# Shaping a nanobody against a MobA/MobL domain protein

The target, a MobA/MobL domain-containing protein from Eubacteriales: MAIYHLEAKVVSRGAGRSAVAASAYLSCSRLYNDYDGIQHDYTKKQGLVWQEVFLPEYAPQEWQDREKLWNAVEEVETAKDSRLAREFVVALPIELNREEQIELLQEFIREQFVADGMCADAAIHDTDGRNPHAHILLTVRPLDEQGHWQYKTEKEYLCMRNGEERGFTAAEFKAAQNERWEKQYPYKVGKKKVYMVPSEADAQGLARADKHPKSTRYGRQNPYLRALEQ

The starting nanobody: QVQLQESGGGLVQPGGSLRLSCAASGFTFKLYDMYWVRQAPEKGLEWVSTISFIRKRTYYKDSVKGRFTVSRDNAKNTLYLQMNSLKPEDAAQYYCARAKIFFGRIGYRGQGTQVTVSS

Computed backbone of the complex, before any changes:
């Protein structure tokens, strides 16, 4: 098996980049950015051999038009220095024909990103048939099942049950209230603060040191996105 | 959804043979490297064999070379491991696995099938 090569980077407005511009570039097209009123024209760029927009089935159907998708991203990302998109560039195996390369890429994008609620914009570029590369532009925000943008990270409480630790969002914790999971809080043990569950702390008569439970914002990212964020 | 189902394990005497099978679904089988890995009780996961997605290359852990043969049938979406001259140290739960693409890492595996080698 050929060893795959993957480059990953962030498209940020703070670095002077635009998601609409990045999409125009990878798709060799002319797209207009409503946010700043700038048209980006890459129609003279060569080497494009395939392109596709990928959406969760609950996404607005009009986002199959990449101009609409990436303008929706620019609109939801209001800060002047927002992270707008994630970009991956991967070398494709030359042992596969073009149809097989496309199928592999489609399966990768759907399994790793669309299944988590992200939208993607992808293209294959190959100028001489000997060095095919895929470009994948991903939204930084997933959609929920109603088609609404979620937050870029999601806070999870690190809960315990019978010695097992698991992360729950606030909604998931409420839904699991009959499953005996407990949030962990800091308690005073001598001069130190120690995280433990209320049932254990109450049995020991310990005083809670702080009202904020143990939490994280990174427990749910898939490996490709987590590596990019670090 | 990726599914991998191993079968063909069982009890065999030292020096015996077994043929493991792995039925794959939920992905385009012919496009992926496939792996056999194993785990003995209270031990870590050990790589055994790899077969490339184009069926041109096979790779083996040194301790099984010449005794084990990995193969695949892309028309039937099935991976095989022929195990000959089995030794007691080959006893383990055997799993087939599919790589996560673009990182070259094992990402999905089945439930496994048990291979026991005893007299």

The site combines a hydrophobic patch (target Y4, L6, V90, L92, L104 and F108) with an acidic helix face (E100, E103, E107 and E111). It is bordered by the target's N-terminus, its P93–L96 loop and a helix carrying Y224. Residues are numbered sequentially along each chain, not by an antibody scheme.

All structures and outcomes here are computed, so experiments might show something different. Each candidate is made from and compared with the best design so far, called the parent.

## CDR2 and the flanks of CDR3

What's the likely effect of F53G with F103N?

A loss in binding is predicted. In the parent, binder F53 rests against target E95 and L96, and binder F103 against target L6 and Y224. The candidate cannot be placed reliably on the target. Losing both rings plausibly removes too much nonpolar surface, though their effects cannot be separated. The starting design remains the parent.

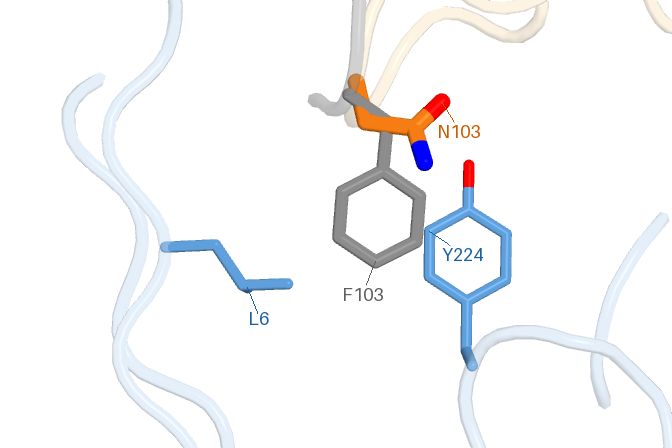
F103N overlaid on the parent's pose, with the old side chain in gray, the new one in orange, and target L6 and Y224 in blue. Throughout, dashed lines are the polar contacts of just the one model drawn; some don't hold up in repeat predictions, and the text doesn't count them.

Tighter or looser binding after F53M alone?

Tighter, by prediction, and F53M is carried forward. Where the phenylalanine lies against target E95 and L96, methionine leans on L96. The contacts show no obvious gain, but a flexible hydrophobic chain may fit this loop more comfortably than a rigid ring.

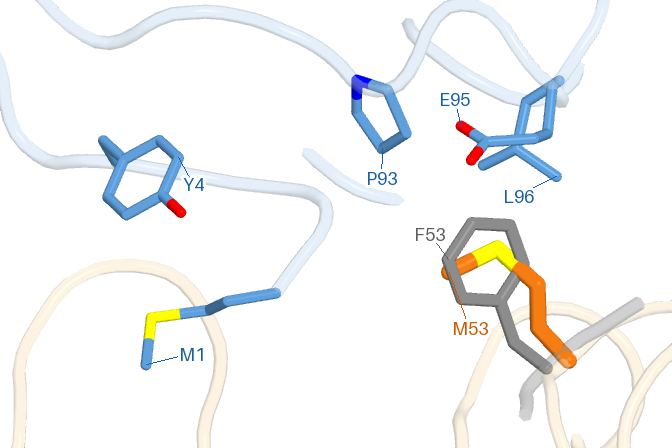
F53M with target M1, Y4, P93, E95 and L96.

Would you expect R57M with Y108N to destabilise the complex?

No, the complex is likely stabilised, and both mutations join the parent. Binder position 57 makes no lasting target contact as either residue. Binder Y108 gives up a hydrogen bond to target Q112, while binder F102 gains packing against target L105. CDR3 may settle better into the hydrophobic patch, but neither mutation can be credited alone.

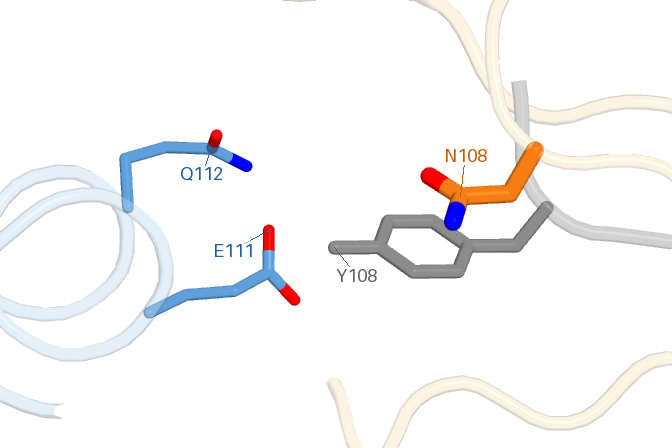
Y108N with target E111 and Q112.

What's the likely effect of M53F with K100W?

Binding is predicted to weaken, so neither is kept. Binder K100 only grazes target P223 and Y224, whereas tryptophan packs against both and against Q112. Meanwhile, the restored F53 keeps target L96 but loses the P93 contact that methionine makes in this parent, and binder I54 comes away from L96. The losses in CDR2 may outweigh anything the tryptophan adds.

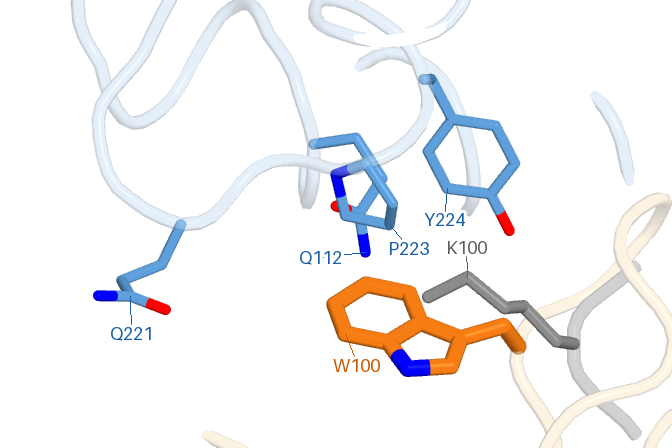
K100W with target Q112, Q221, P223 and Y224.

Tighter or looser binding after R105G?

Much tighter in the prediction, making this the new parent. Neither arginine nor glycine at binder position 105 holds a steady contact with the target, but binder D33 gains a hydrogen bond to the backbone of target A2. The benefit therefore seems indirect: glycine removes bulk and charge and permits more backbone angles, which may help the loops seat.

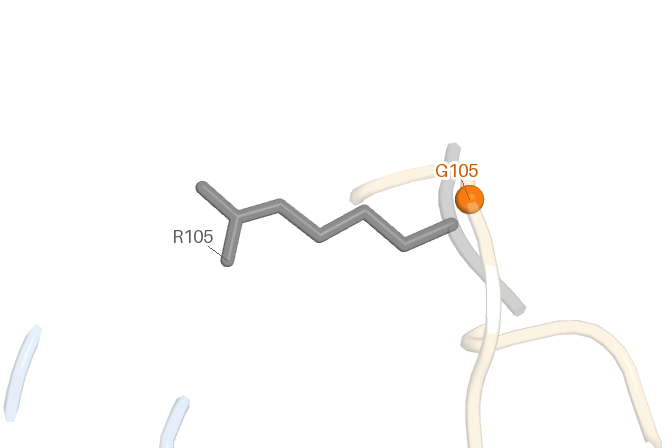
R105G, with no target residue near enough to draw.

## CDR1 and its neighbours

Would you expect D33L with M53F to destabilise the complex?

Yes, it is likely destabilised a great deal, and the parent stays. In the parent, binder D33 packs against target M1 and bonds to the A2 backbone, a bond leucine's side chain cannot make. The candidate takes a different pose, with its L33 on target L104 and its residue 53 moved from target P93, E95 and L96 to L104, E107 and F108. Losing a polar anchor may let it drift, though both mutations could contribute.

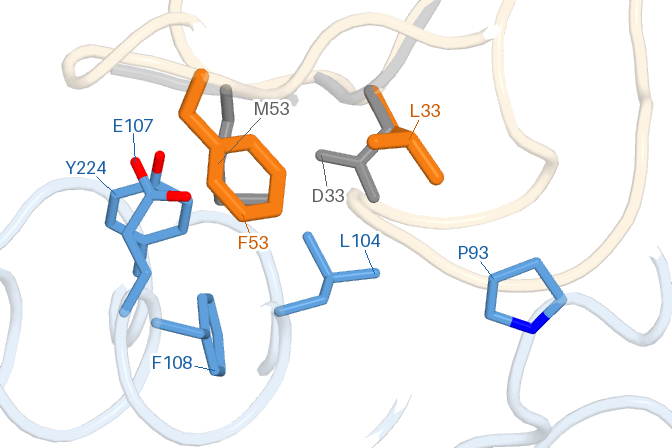
M53F and D33L, with the parent overlaid on the candidate's pose, near target P93, L104, E107, F108 and Y224.

What's the likely effect of T28S with D33K?

A loss in binding is expected, and both are dropped. Serine preserves binder T28's hydrogen bonds to target E103 and E107. Lysine loses D33's hold on target M1 and A2 and only brushes I3 and Y4, making it the likelier cause. CDR2 gains hydrogen bonds to target E95, but binder I54 and Y59 lose packing, and binder F102 loses its backbone bond to target L6.

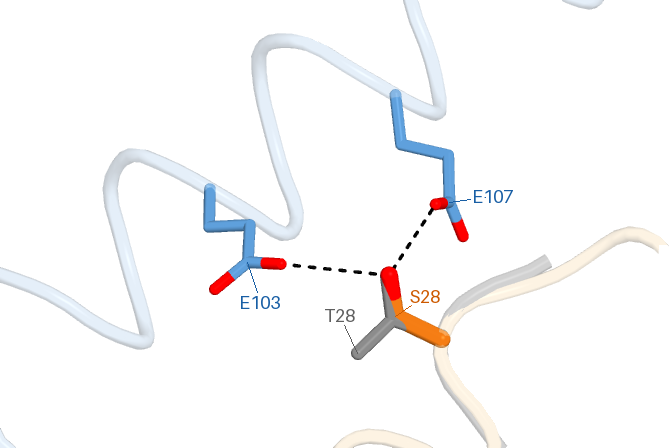
T28S with target E103 and E107.

Tighter or looser binding after F27W with A99Y?

Far looser, as modelled, so the parent is unchanged. Before and after, binder residue 27 scarcely reaches target E107, and residue 99 scarcely reaches target Y4. The losses appear nearby: binder Y32 no longer bonds to or packs against target E107, and binder I101 leaves target Y4. The larger side chains may crowd the nanobody's own loops out of position.

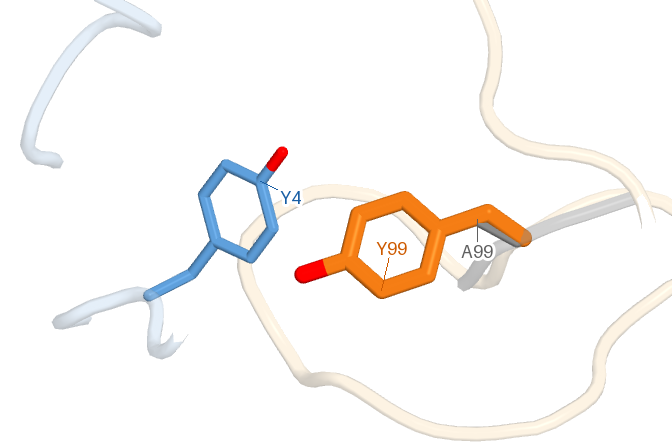
A99Y with target Y4.

## The hydrophobic patch and the acidic helix

Would you expect R98N with F102V to destabilise the complex?

Yes, severe destabilisation is expected, and neither is retained. Binder R98 forms a salt bridge with target E111. Binder F102 nestles among target L6, V90, L92, L105 and F108, and its backbone hydrogen-bonds to that of L6. No dependable pose emerges for the candidate. Asparagine lacks the charge and valine lacks the reach, so either or both could be responsible.

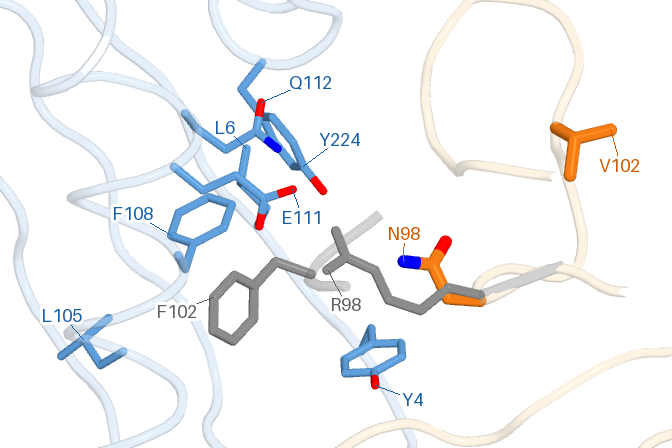
F102V and R98N overlaid on the parent's pose, among target residues including L6, L105, F108 and E111.

What's the likely effect of T28K with F102G?

A large loss in binding is predicted, and the parent stands. Lysine might seem suited to target E103 and E107, but it replaces a threonine already hydrogen-bonded to both. Glycine removes the binder's ring from the hydrophobic patch altogether. That vacancy is a plausible cause, although the candidate's pose is too uncertain to read and T28K may share the blame.

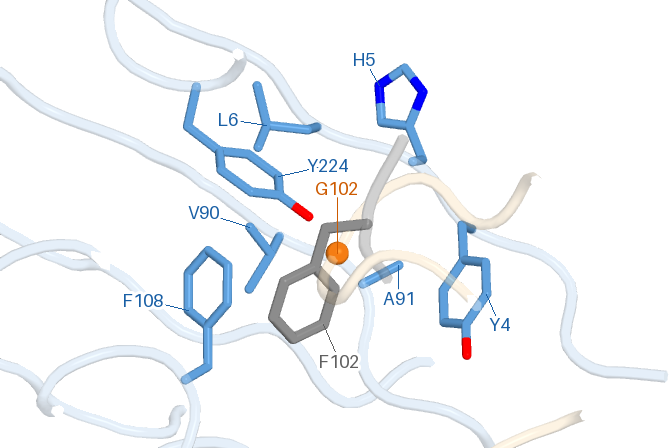
F102G overlaid on the parent's pose, among target residues including Y4, L6, V90 and F108.

Tighter or looser binding after K30R?

Neither, really: predicted binding is about the same, and the parent keeps K30. This lysine just skims target E100, while arginine forms a salt bridge with target E103. However, binder T28 loses its hydrogen bond to E103, and binder Y32 its packing on target E107. The new bridge may simply replace interactions of similar worth.

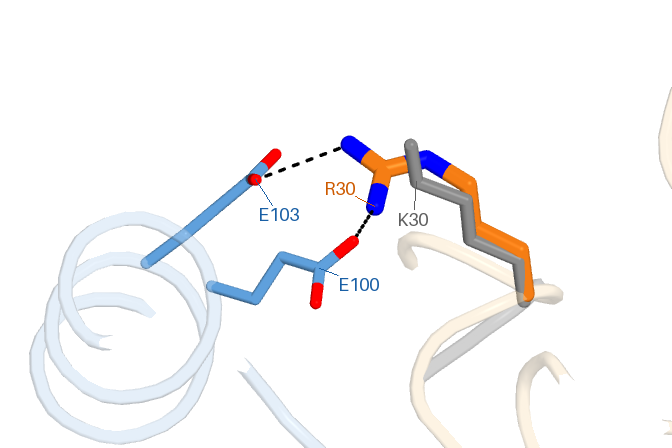
K30R with target E100 and E103.

Would you expect F102Y to destabilise the complex?

Yes, likely by a wide margin, so phenylalanine stays. The ring leaves target L6, V90, L92 and L105. It instead lies against target Y4, H5, F108, Y224, A227 and L228, with a hydrogen bond to H5. As the pose shifts, the binder gains contacts with target M1 and I3 but loses others, including its D33 bond to target A2. The original nonpolar pocket appears unable to accommodate even an added hydroxyl.

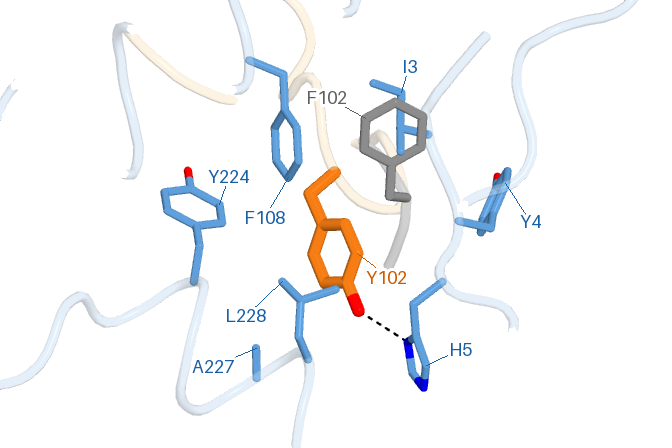
F102Y with target I3, Y4, H5, F108, Y224, A227 and L228.

What's the likely effect of I101G?

Modelled binding drops steeply, and the mutation is not carried forward. Binder I101 packs against target Y4, L104 and F108, with a backbone hydrogen bond to Y224. Glycine makes only glancing contact with Y4 and Y224. Binder F102 also loses its hold on target L6, and new contacts from binder K30, F102 and F103 apparently fail to compensate. Isoleucine probably both fills space and braces its neighbour.

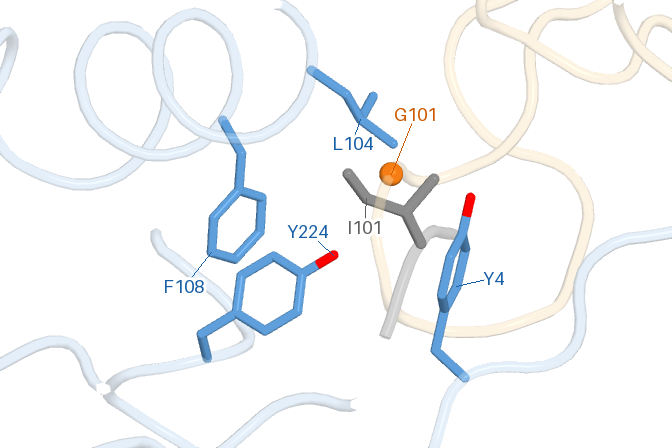
I101G with target Y4, L104, F108 and Y224.

## The rim near target M1 and Y224

Tighter or looser binding after T50M with K100S?

Looser, by prediction, so both are set aside. Binder T50 lightly touches target M1, whereas methionine makes no stable contact with the target. Serine replaces binder K100's faint contacts with a hydrogen bond to target Y224. Elsewhere, binder D33 loses its bond to target A2, and binder M53 and Y59 lose packing on target E95 and M1, respectively. These losses may cost more than the new bond supplies.

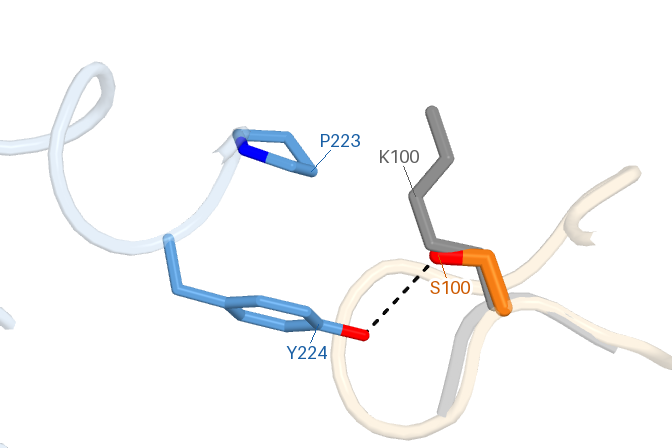
K100S with target P223 and Y224.

Would you expect F27Y with Y59F to destabilise the complex?

No, stability likely stays about the same, and the parent is retained. Binder residue 27 remains at the fringe of target E107, and binder residue 59 packs against target M1 with either ring. Binder T28 loses its bond to target E103 at little apparent cost. Neither hydroxyl seems important, though opposing effects could cancel.

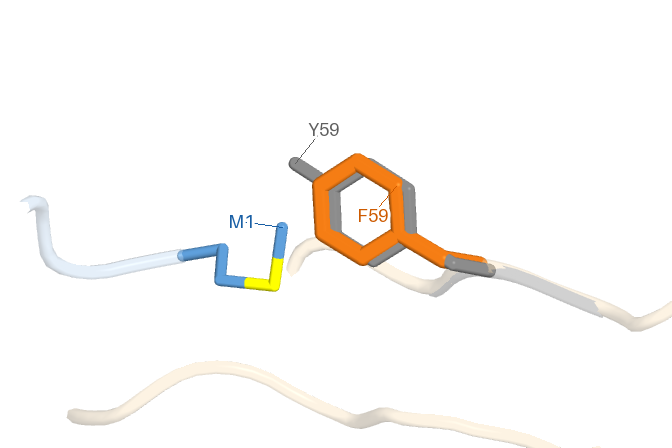
Y59F with target M1.

## The whole interface

The best design is the candidate that introduces R105G, which also carries F53M, R57M and Y108N. It is predicted to bind far better than the start, with a confidently modelled interface.

Its sequence: QVQLQESGGGLVQPGGSLRLSCAASGFTFKLYDMYWVRQAPEKGLEWVSTISMIRKMTYYKDSVKGRFTVSRDNAKNTLYLQMNSLKPEDAAQYYCARAKIFFGGIGNRGQGTQVTVSS

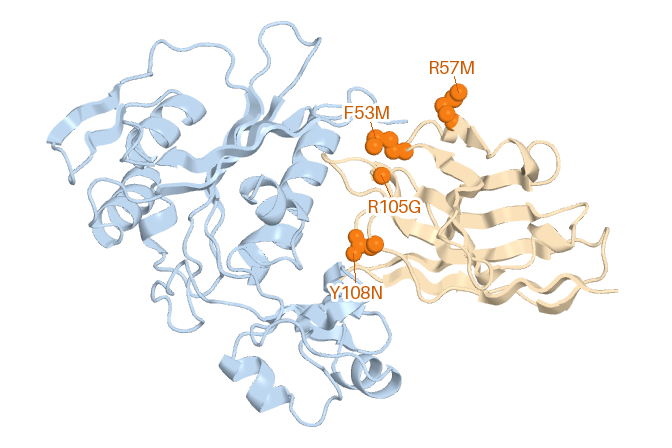
The final complex, with the target in pale blue, the binder in pale orange and side chains that differ from the start as orange spheres.

What does this target want from a binder?

The predictions favor a hydrophobic CDR3 centre: isoleucine at 101 against target Y4, L104 and F108, and phenylalanine at 102 in the pocket lined by target L6, V90 and L92. Alongside, binder F103 covers target P223, Y224 and A227.

Around that centre they favor polar partners, though the evidence comes from contacts and paired mutations. Binder T28 and Y32 hydrogen-bond to the acidic helix, R98 pairs with target E111, and D33 holds the target's N-terminal backbone. Methionine is preferred to phenylalanine at binder position 53, and glycine to arginine at 105, where neither residue holds a steady contact.

The predictions argue against shrinking binder residues 101 or 102, adding a hydroxyl at 102, replacing D33 with leucine or lysine, and enlarging residues 27 and 99 together. They give little reason to add a contact at the rim if it disturbs those already in place.